User: The target is a DUF721 domain-containing protein from Acidobacteriota, possibly just one domain of it, and the binder is a nanobody.

Target sequence: MASALRRARAGEGPVLAWPLACGSTVAERTRAVDFAQGVLRVEVPDVGWRKELQSFAPQYLAVINRYVGESVKRIEFILAGQQLADRADKNGRSTRV

Starting nanobody: QVQLVETGGGLVQTGGSLRLSCKASGRTIFIKSVGWFRQAPGKERDFVAKIKWSDGSTTYADSVKGRFTISRDNASNMVYLLMNNLKPEDTAVYYCAAEPAVLPDDGPGDQFFYWGQGTQVTVSS

Predicted structure:
Amino acid sequence: MASALRRARAGEGPVLAWPLACGSTVAERTRAVDFAQGVLRVEVPDVGWRKELQSFAPQYLAVINRYVGESVKRIEFILAGQQLADRADKNGRSTRV
Amino acid sequence: QVQLVETGGGLVQTGGSLRLSCKASGRTIFIKSVGWFRQAPGKERDFVAKIKWSDGSTTYADSVKGRFTISRDNASNMVYLLMNNLKPEDTAVYYCAAEPAVLPDDGPGDQFFYWGQGTQVTVSS
Repeated sequence: MASALRRARAGEGPVLAWPLACGSTVAERTRAVDFAQGVLRVEVPDVGWRKELQSFAPQYLAVINRYVGESVKRIEFILAGQQLADRADKNGRSTRV
Repeated sequence: QVQLVETGGGLVQTGGSLRLSCKASGRTIFIKSVGWFRQAPGKERDFVAKIKWSDGSTTYADSVKGRFTISRDNASNMVYLLMNNLKPEDTAVYYCAAEPAVLPDDGPGDQFFYWGQGTQVTVSS
């Protein structure tokens, strides 16, 4: 895992570090989808997951930033359907990925 | 969010038995383990027992091994502490506590972030 982080491009490091910071239980149910301007966006299944993970955001940030050198300022937990809808609205088309 | 509520405390005589119950509400996927702690007046809170949610494995403090049994009902989200052969030194407020599943296993020690209100157990001589 550490080797993969060292080979990642600078903007991809936080996305790759998310599974390490959150552990397997959470990694199976979430997906880090984007990192820009200090914000890591993580897709979660529903509002209950969002609320729970937000309570532990400081712990996640501490772990992620150990791997990526203090580049992540906050984590934004977004609903899976909301991410796809937001991208479609902004771009004027739906995304398939 | 996980919430924990204890019941079953009370007054018992030395050598008696008592069963504590802990109702866990919220999504159990957020629970790694549930444990019992106790705090006597003027003393630090001490670990008693815990049970892992995933496989039911148990851990006990040496002072209660062979006398106390922690168990769990998978269908009801209840955790029980059966206390047999009670002694006056078992007198304490007993707390149910849970470790979150949402943090990785390789953090420092056991991390109990969810706590109940406590229930008093008094063992008379």

What site does the nanobody cover?

Reply: A mostly helical surface. All structures and effects here come from computational prediction, and none is confirmed by experiment. Numbering is sequential along each chain, not by an antibody scheme.

The nanobody's CDR1 loop lies against target Asp46, Gly48, Trp49 and Glu52. From CDR3, Pro100, Val102, Leu103, Phe113 and Tyr114 gather around target Phe56.

User: The first trial is Phe113Leu, in CDR3. How does it fare?

Reply: It is strongly disfavored by the calculation. Phe113 rests against target Phe56, whereas the leucine variant cannot be placed reliably on the target. Leucine is still hydrophobic, so the ring's size or flat face probably matters.

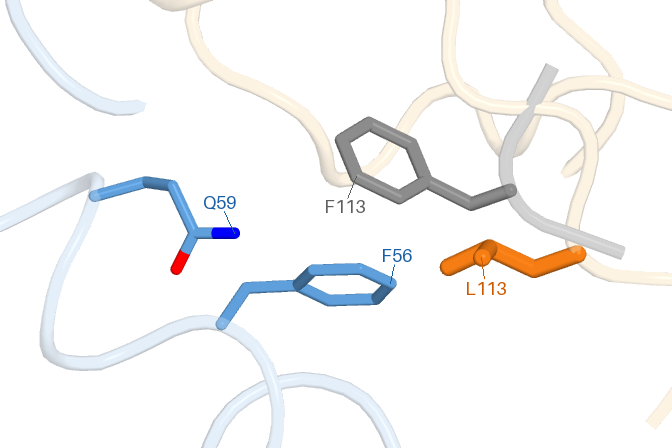
Phe113Leu near target Phe56 and Gln59, with the old side chain gray, the new one orange and target residues blue. Throughout, dashed lines are the polar contacts of just the one model drawn; the text follows the consensus of the predictions, so the two can differ.

User: What about Phe30Arg in CDR1 with Tyr114Phe in CDR3?

Reply: The pair comes out far behind the starting design. Phe30 lies against target Gly48, Trp49 and Glu52, while Tyr114 touches target Phe56 and hydrogen-bonds to Glu52. The variant's contacts are uncertain. Putting a charge in place of a ring could hurt, as could removing tyrosine's hydroxyl.

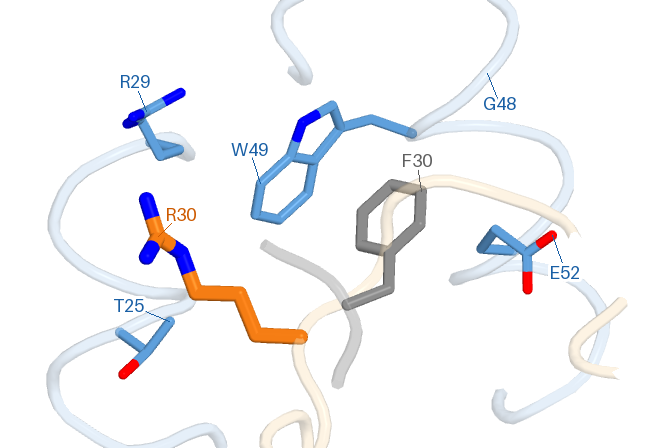
Phe30Arg with target Thr25, Arg29, Gly48, Trp49 and Glu52.

User: And Pro100Lys with Leu103Ala, both in CDR3?

Reply: This variant is predicted to bind far worse. Both original residues touch target Phe56, and Leu103 also reaches target Gln59 and Tyr60. No dependable arrangement emerges afterward. Lysine may loosen a loop that proline stiffens, and alanine offers much less packing surface.

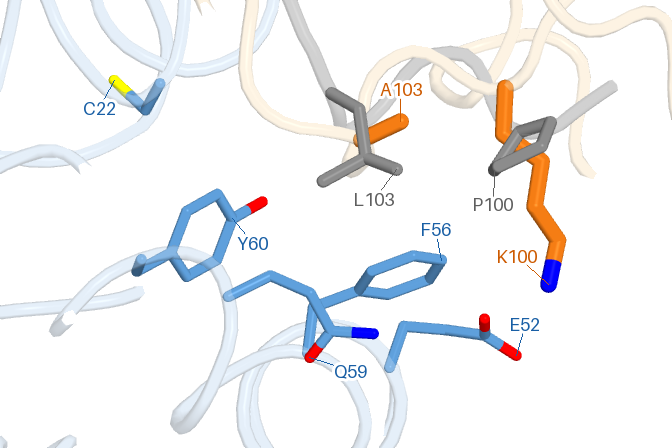
Pro100Lys and Leu103Ala with target Phe56, Gln59 and Tyr60.

User: What does Pro104Val do, further along CDR3?

Reply: It is predicted to impair binding severely. Pro104 sits against target Ala21 and Cys22, and where valine would sit is unclear. Its branched side chain may fit poorly there or alter the turn of the loop.

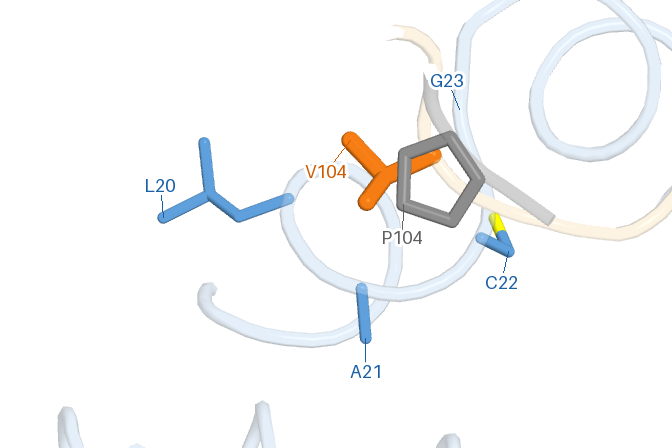
Pro104Val beside target Leu20, Ala21, Cys22 and Gly23.

User: How does Phe113His compare?

Reply: It falls far behind in the prediction. Phenylalanine's contact with target Phe56 gives way to an uncertain placement. Histidine is aromatic but smaller and more polar, so together with the leucine result, this suggests a preference for a large nonpolar ring.

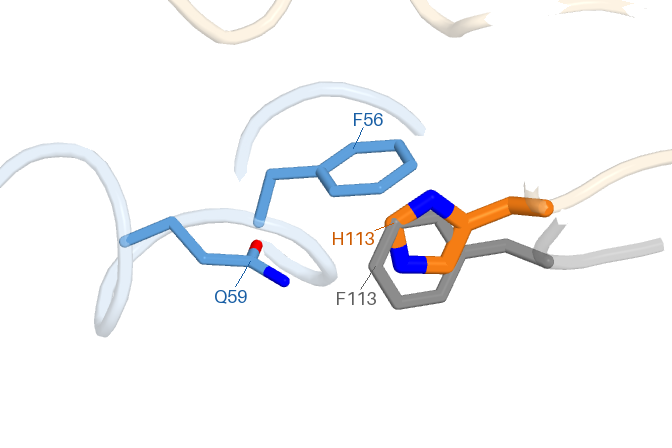
Phe113His with target Phe56 and Gln59.

User: What happens with Phe30Gln?

Reply: The calculation disfavors it heavily. The phenyl ring covers target Gly48, Trp49 and Glu52, while glutamine has no trustworthy modelled position. A flexible polar amide is probably a poor partner for the target's tryptophan.

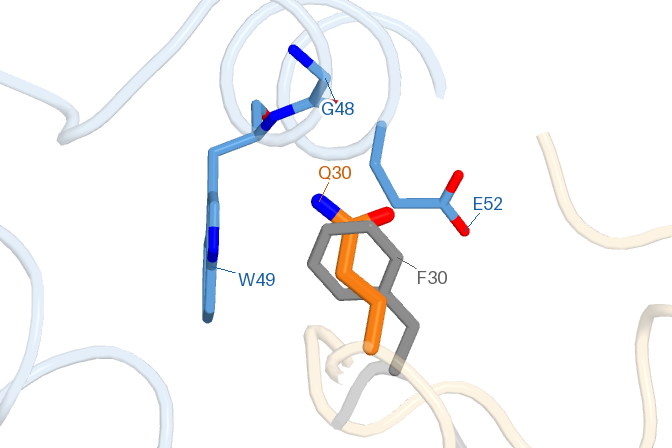
Phe30Gln with target Gly48, Trp49 and Glu52.

User: And Tyr114Arg?

Reply: It is predicted to bind worse. Tyrosine both hydrogen-bonds to target Glu52 and leans on target Phe56. Arginine could in principle pair with the glutamate, but no reliable structure supports that. Positive charge seems not to replace a ring bearing a hydroxyl.

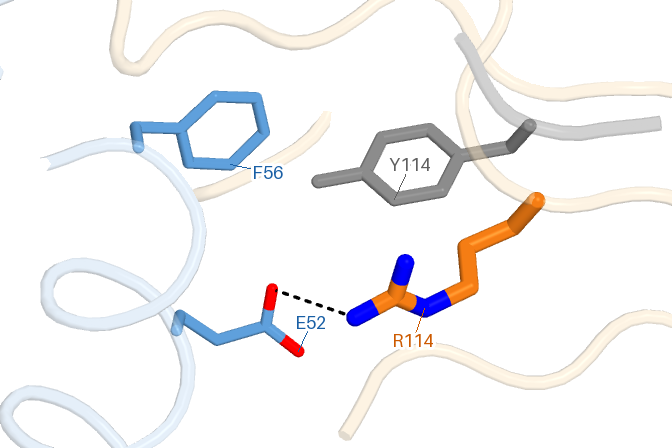
Tyr114Arg with target Glu52 and Phe56.

User: What comes of Arg27Glu in CDR1 with Tyr114Met?

Reply: Together they come out behind. Arg27's salt bridge to target Asp46 disappears, as do Tyr114's contacts with target Glu52 and Phe56, and neither replacement touches the target consistently. Glutamate may be repelled by Asp46, and methionine lacks the hydroxyl, but their shares of the loss are unknown.

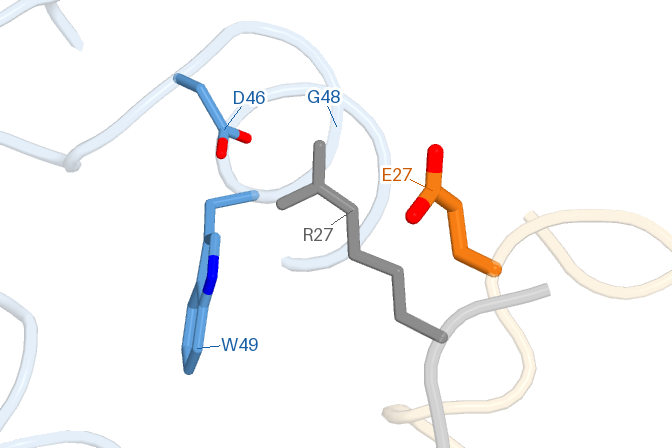
Arg27Glu with target Asp46, Gly48 and Trp49.

User: How about Phe30Leu with Leu103Ile?

Reply: Predicted binding is much worse. The original packing, Phe30 by target Trp49 and Leu103 by target Phe56, Gln59 and Tyr60, has no clear counterpart in the variant. Both changes keep hydrophobic character, so shape probably matters at one position or both.

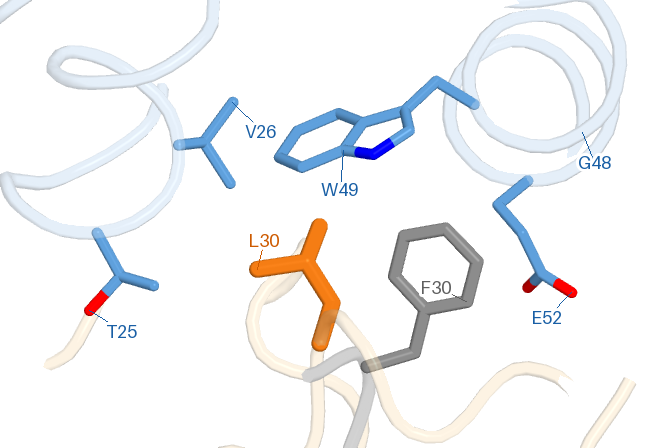
Phe30Leu with target Thr25, Val26, Gly48, Trp49 and Glu52.

User: And Ile29Leu in CDR1 with Ala101Val in CDR3?

Reply: This combination is strongly disfavored. Ile29 rests on target Trp49, and Ala101 only grazes target Thr25. The altered complex is too uncertain for its contacts to explain the loss, though different branching or added bulk could disturb the fit.

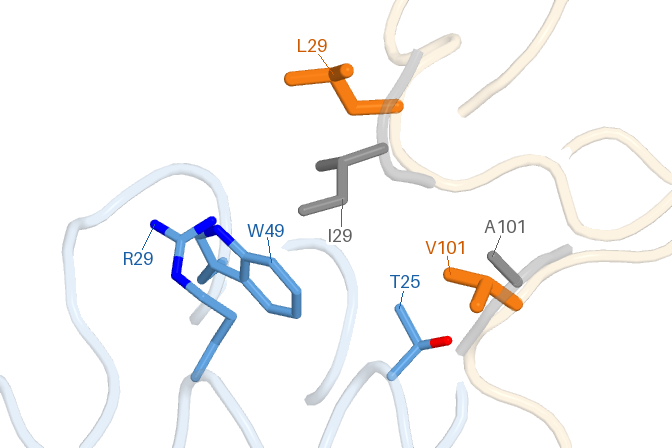
Ile29Leu and Ala101Val with target Thr25, Arg29 and Trp49.

User: What does Leu103Val do alone?

Reply: It comes out far behind. Leucine spans target Phe56, Gln59 and Tyr60, whereas the valine variant finds no convincing placement. Valine is shorter and branches next to the backbone, so it may not reach across that patch.

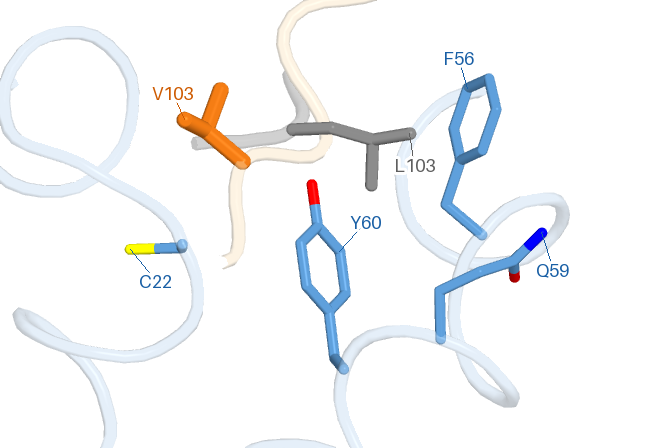
Leu103Val with target Cys22, Phe56, Gln59 and Tyr60.

User: What is the outcome for Tyr114Lys?

Reply: It is predicted to impair binding greatly. Nothing dependable replaces tyrosine's contacts with target Glu52 and Phe56. As with arginine, a flexible cation appears unable to do both jobs.

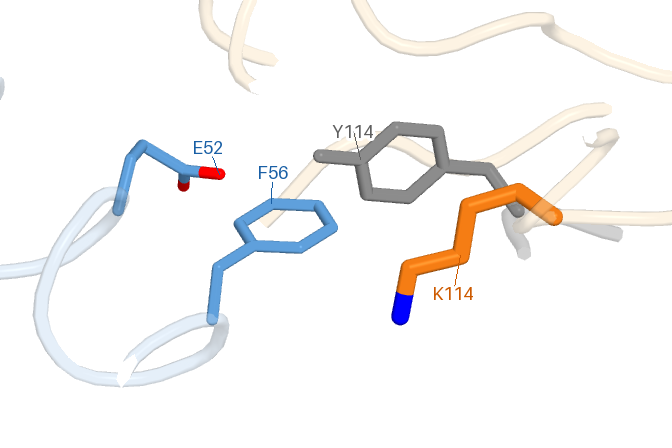
Tyr114Lys with target Glu52 and Phe56.

User: And Phe30Leu with Tyr114Glu?

Reply: The calculation strongly disfavors them, so the starting nanobody remains the best design so far. The rings that meet target Trp49 and Phe56 are gone, and the new geometry is unresolved. Glutamate might also repel target Glu52, though neither change is tested alone.

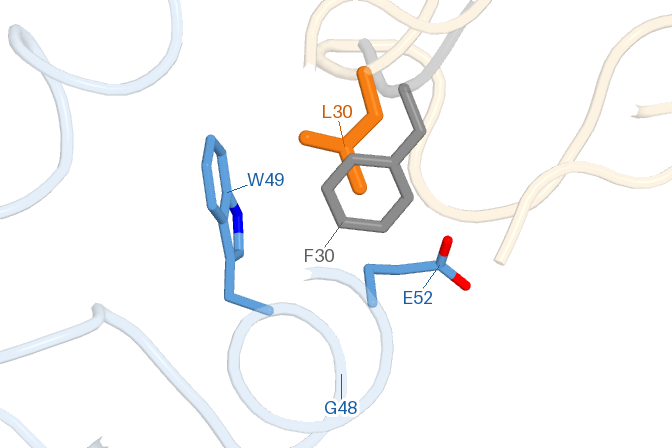
Phe30Leu with target Gly48, Trp49 and Glu52.

User: What about Leu103Phe with Pro104Gly?

Reply: This pair is predicted to improve binding, and both changes are carried forward. Phe103 keeps leucine's packing against target Phe56, Gln59 and Tyr60 and adds a hydrogen bond between its backbone and that of target Cys22. Gly104 trades proline's packing on target Ala21 and Cys22 for a backbone-to-backbone hydrogen bond with Ala21.

Elsewhere, binder Asp106 gains a backbone hydrogen bond to target Arg66 and a hydrogen bond to target Tyr67. Binder Arg27 now touches target Gly48, while binder Val102 loses contact with target Glu52.

Glycine has the backbone NH that proline lacks and can adopt more conformations, which may let the loop settle against the target's main chain while phenylalanine fills the aromatic patch. The credit belongs to the pair.

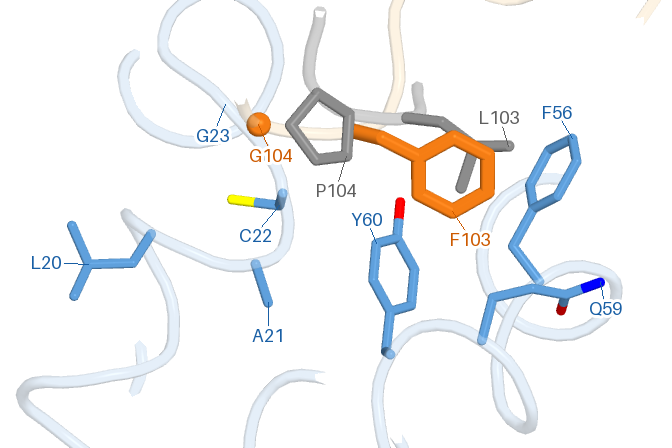
Leu103Phe and Pro104Gly with target Ala21, Cys22, Phe56, Gln59 and Tyr60.

User: From that design, what do Phe30Tyr and Phe103Leu do?

Reply: They come out far behind the best design so far. There, Phe30 meets target Trp49 and Glu52, and Phe103 meets target Cys22, Phe56, Gln59 and Tyr60; the variant cannot be positioned with confidence. The added hydroxyl may fit poorly, or leucine may anchor the loop less well now that its neighbor is glycine.

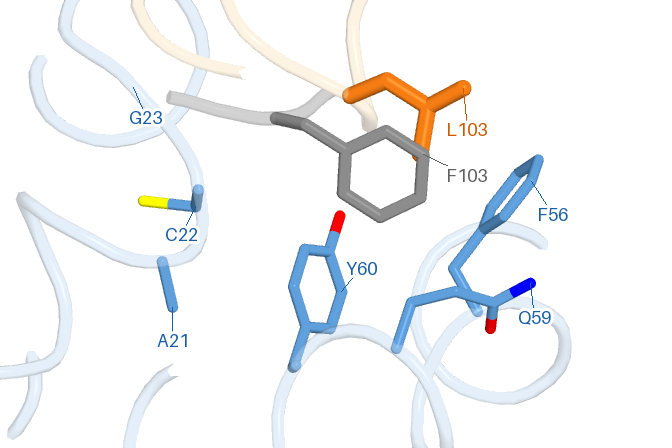
Phe103Leu with target Cys22, Phe56, Gln59 and Tyr60.

User: And Phe103Leu with Gly104Ile?

Reply: That variant is predicted to bind far worse, so Phe103 and Gly104 stay. Their backbone bonds to target Cys22 and Ala21 cannot be confirmed in the uncertain structure that results. Isoleucine may crowd the turn, as valine may have earlier, but losing the ring could also contribute.

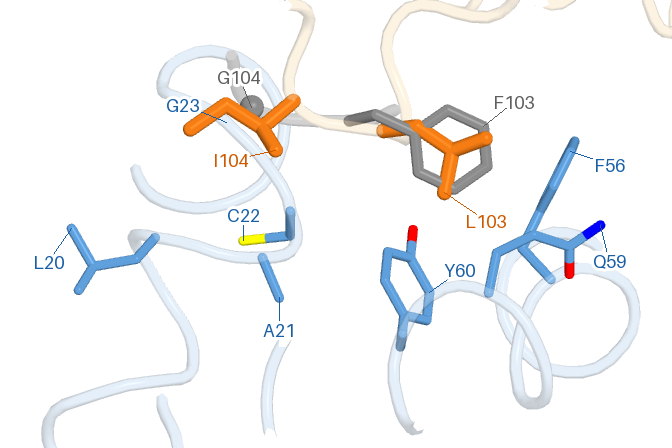
Phe103Leu and Gly104Ile with target Ala21, Cys22, Phe56, Gln59 and Tyr60.

User: How does Ala101Asn fare?

Reply: It is favored by the calculation and is kept. Alanine only brushes target Thr25 and Val26, whereas asparagine hydrogen-bonds to Thr25. Binder Arg27 loses its contact with target Gly48. The amide probably helps by giving threonine's hydroxyl a partner, which neither an alanine nor a valine side chain can do.

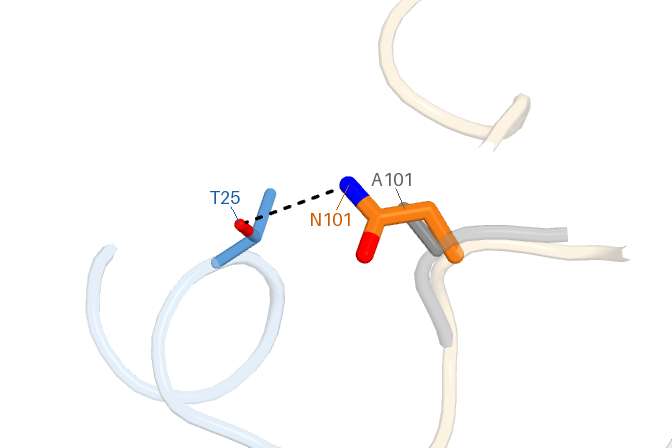
Ala101Asn with target Thr25.

User: Which design is best overall?

Reply: The one carrying Ala101Asn, Leu103Phe and Pro104Gly: QVQLVETGGGLVQTGGSLRLSCKASGRTIFIKSVGWFRQAPGKERDFVAKIKWSDGSTTYADSVKGRFTISRDNASNMVYLLMNNLKPEDTAVYYCAAEPNVFGDDGPGDQFFYWGQGTQVTVSS

It is predicted to bind far better than the starting nanobody, with moderate confidence in the modelled interface.

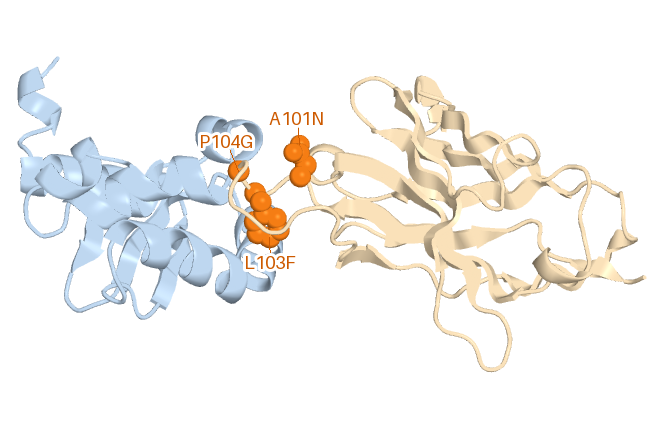
The whole final complex, with the target pale blue, the binder pale orange and side chains that differ from the start as orange spheres.

User: What does this target want from a binder?

Reply: The predictions favor hydrophobic and aromatic packing around target Phe56 and Tyr60, supplied by binder Pro100, Val102, Phe103 and Phe113, although Val102 is never varied. At position 114 they favor tyrosine, which reaches both target Phe56 and Glu52. In CDR1, they favor keeping Ile29 and Phe30 against target Trp49, and Arg27 opposite target Asp46, though positions 27 and 29 are changed only in pairs.

Beside that core, they favor hydrogen bonds: binder Asn101 to target Thr25, and the backbone of binder Phe103 and Gly104 to target Cys22 and Ala21, accompanied by binder Asp106 reaching target Arg66 and Tyr67.

They disfavor smaller or more polar replacements for Phe30 and Phe113, charges at 114, and side chains that branch next to the backbone at 103 or 104. Even swapping one hydrophobic residue for another can be costly, so the predictions favor matching shape as well as chemistry.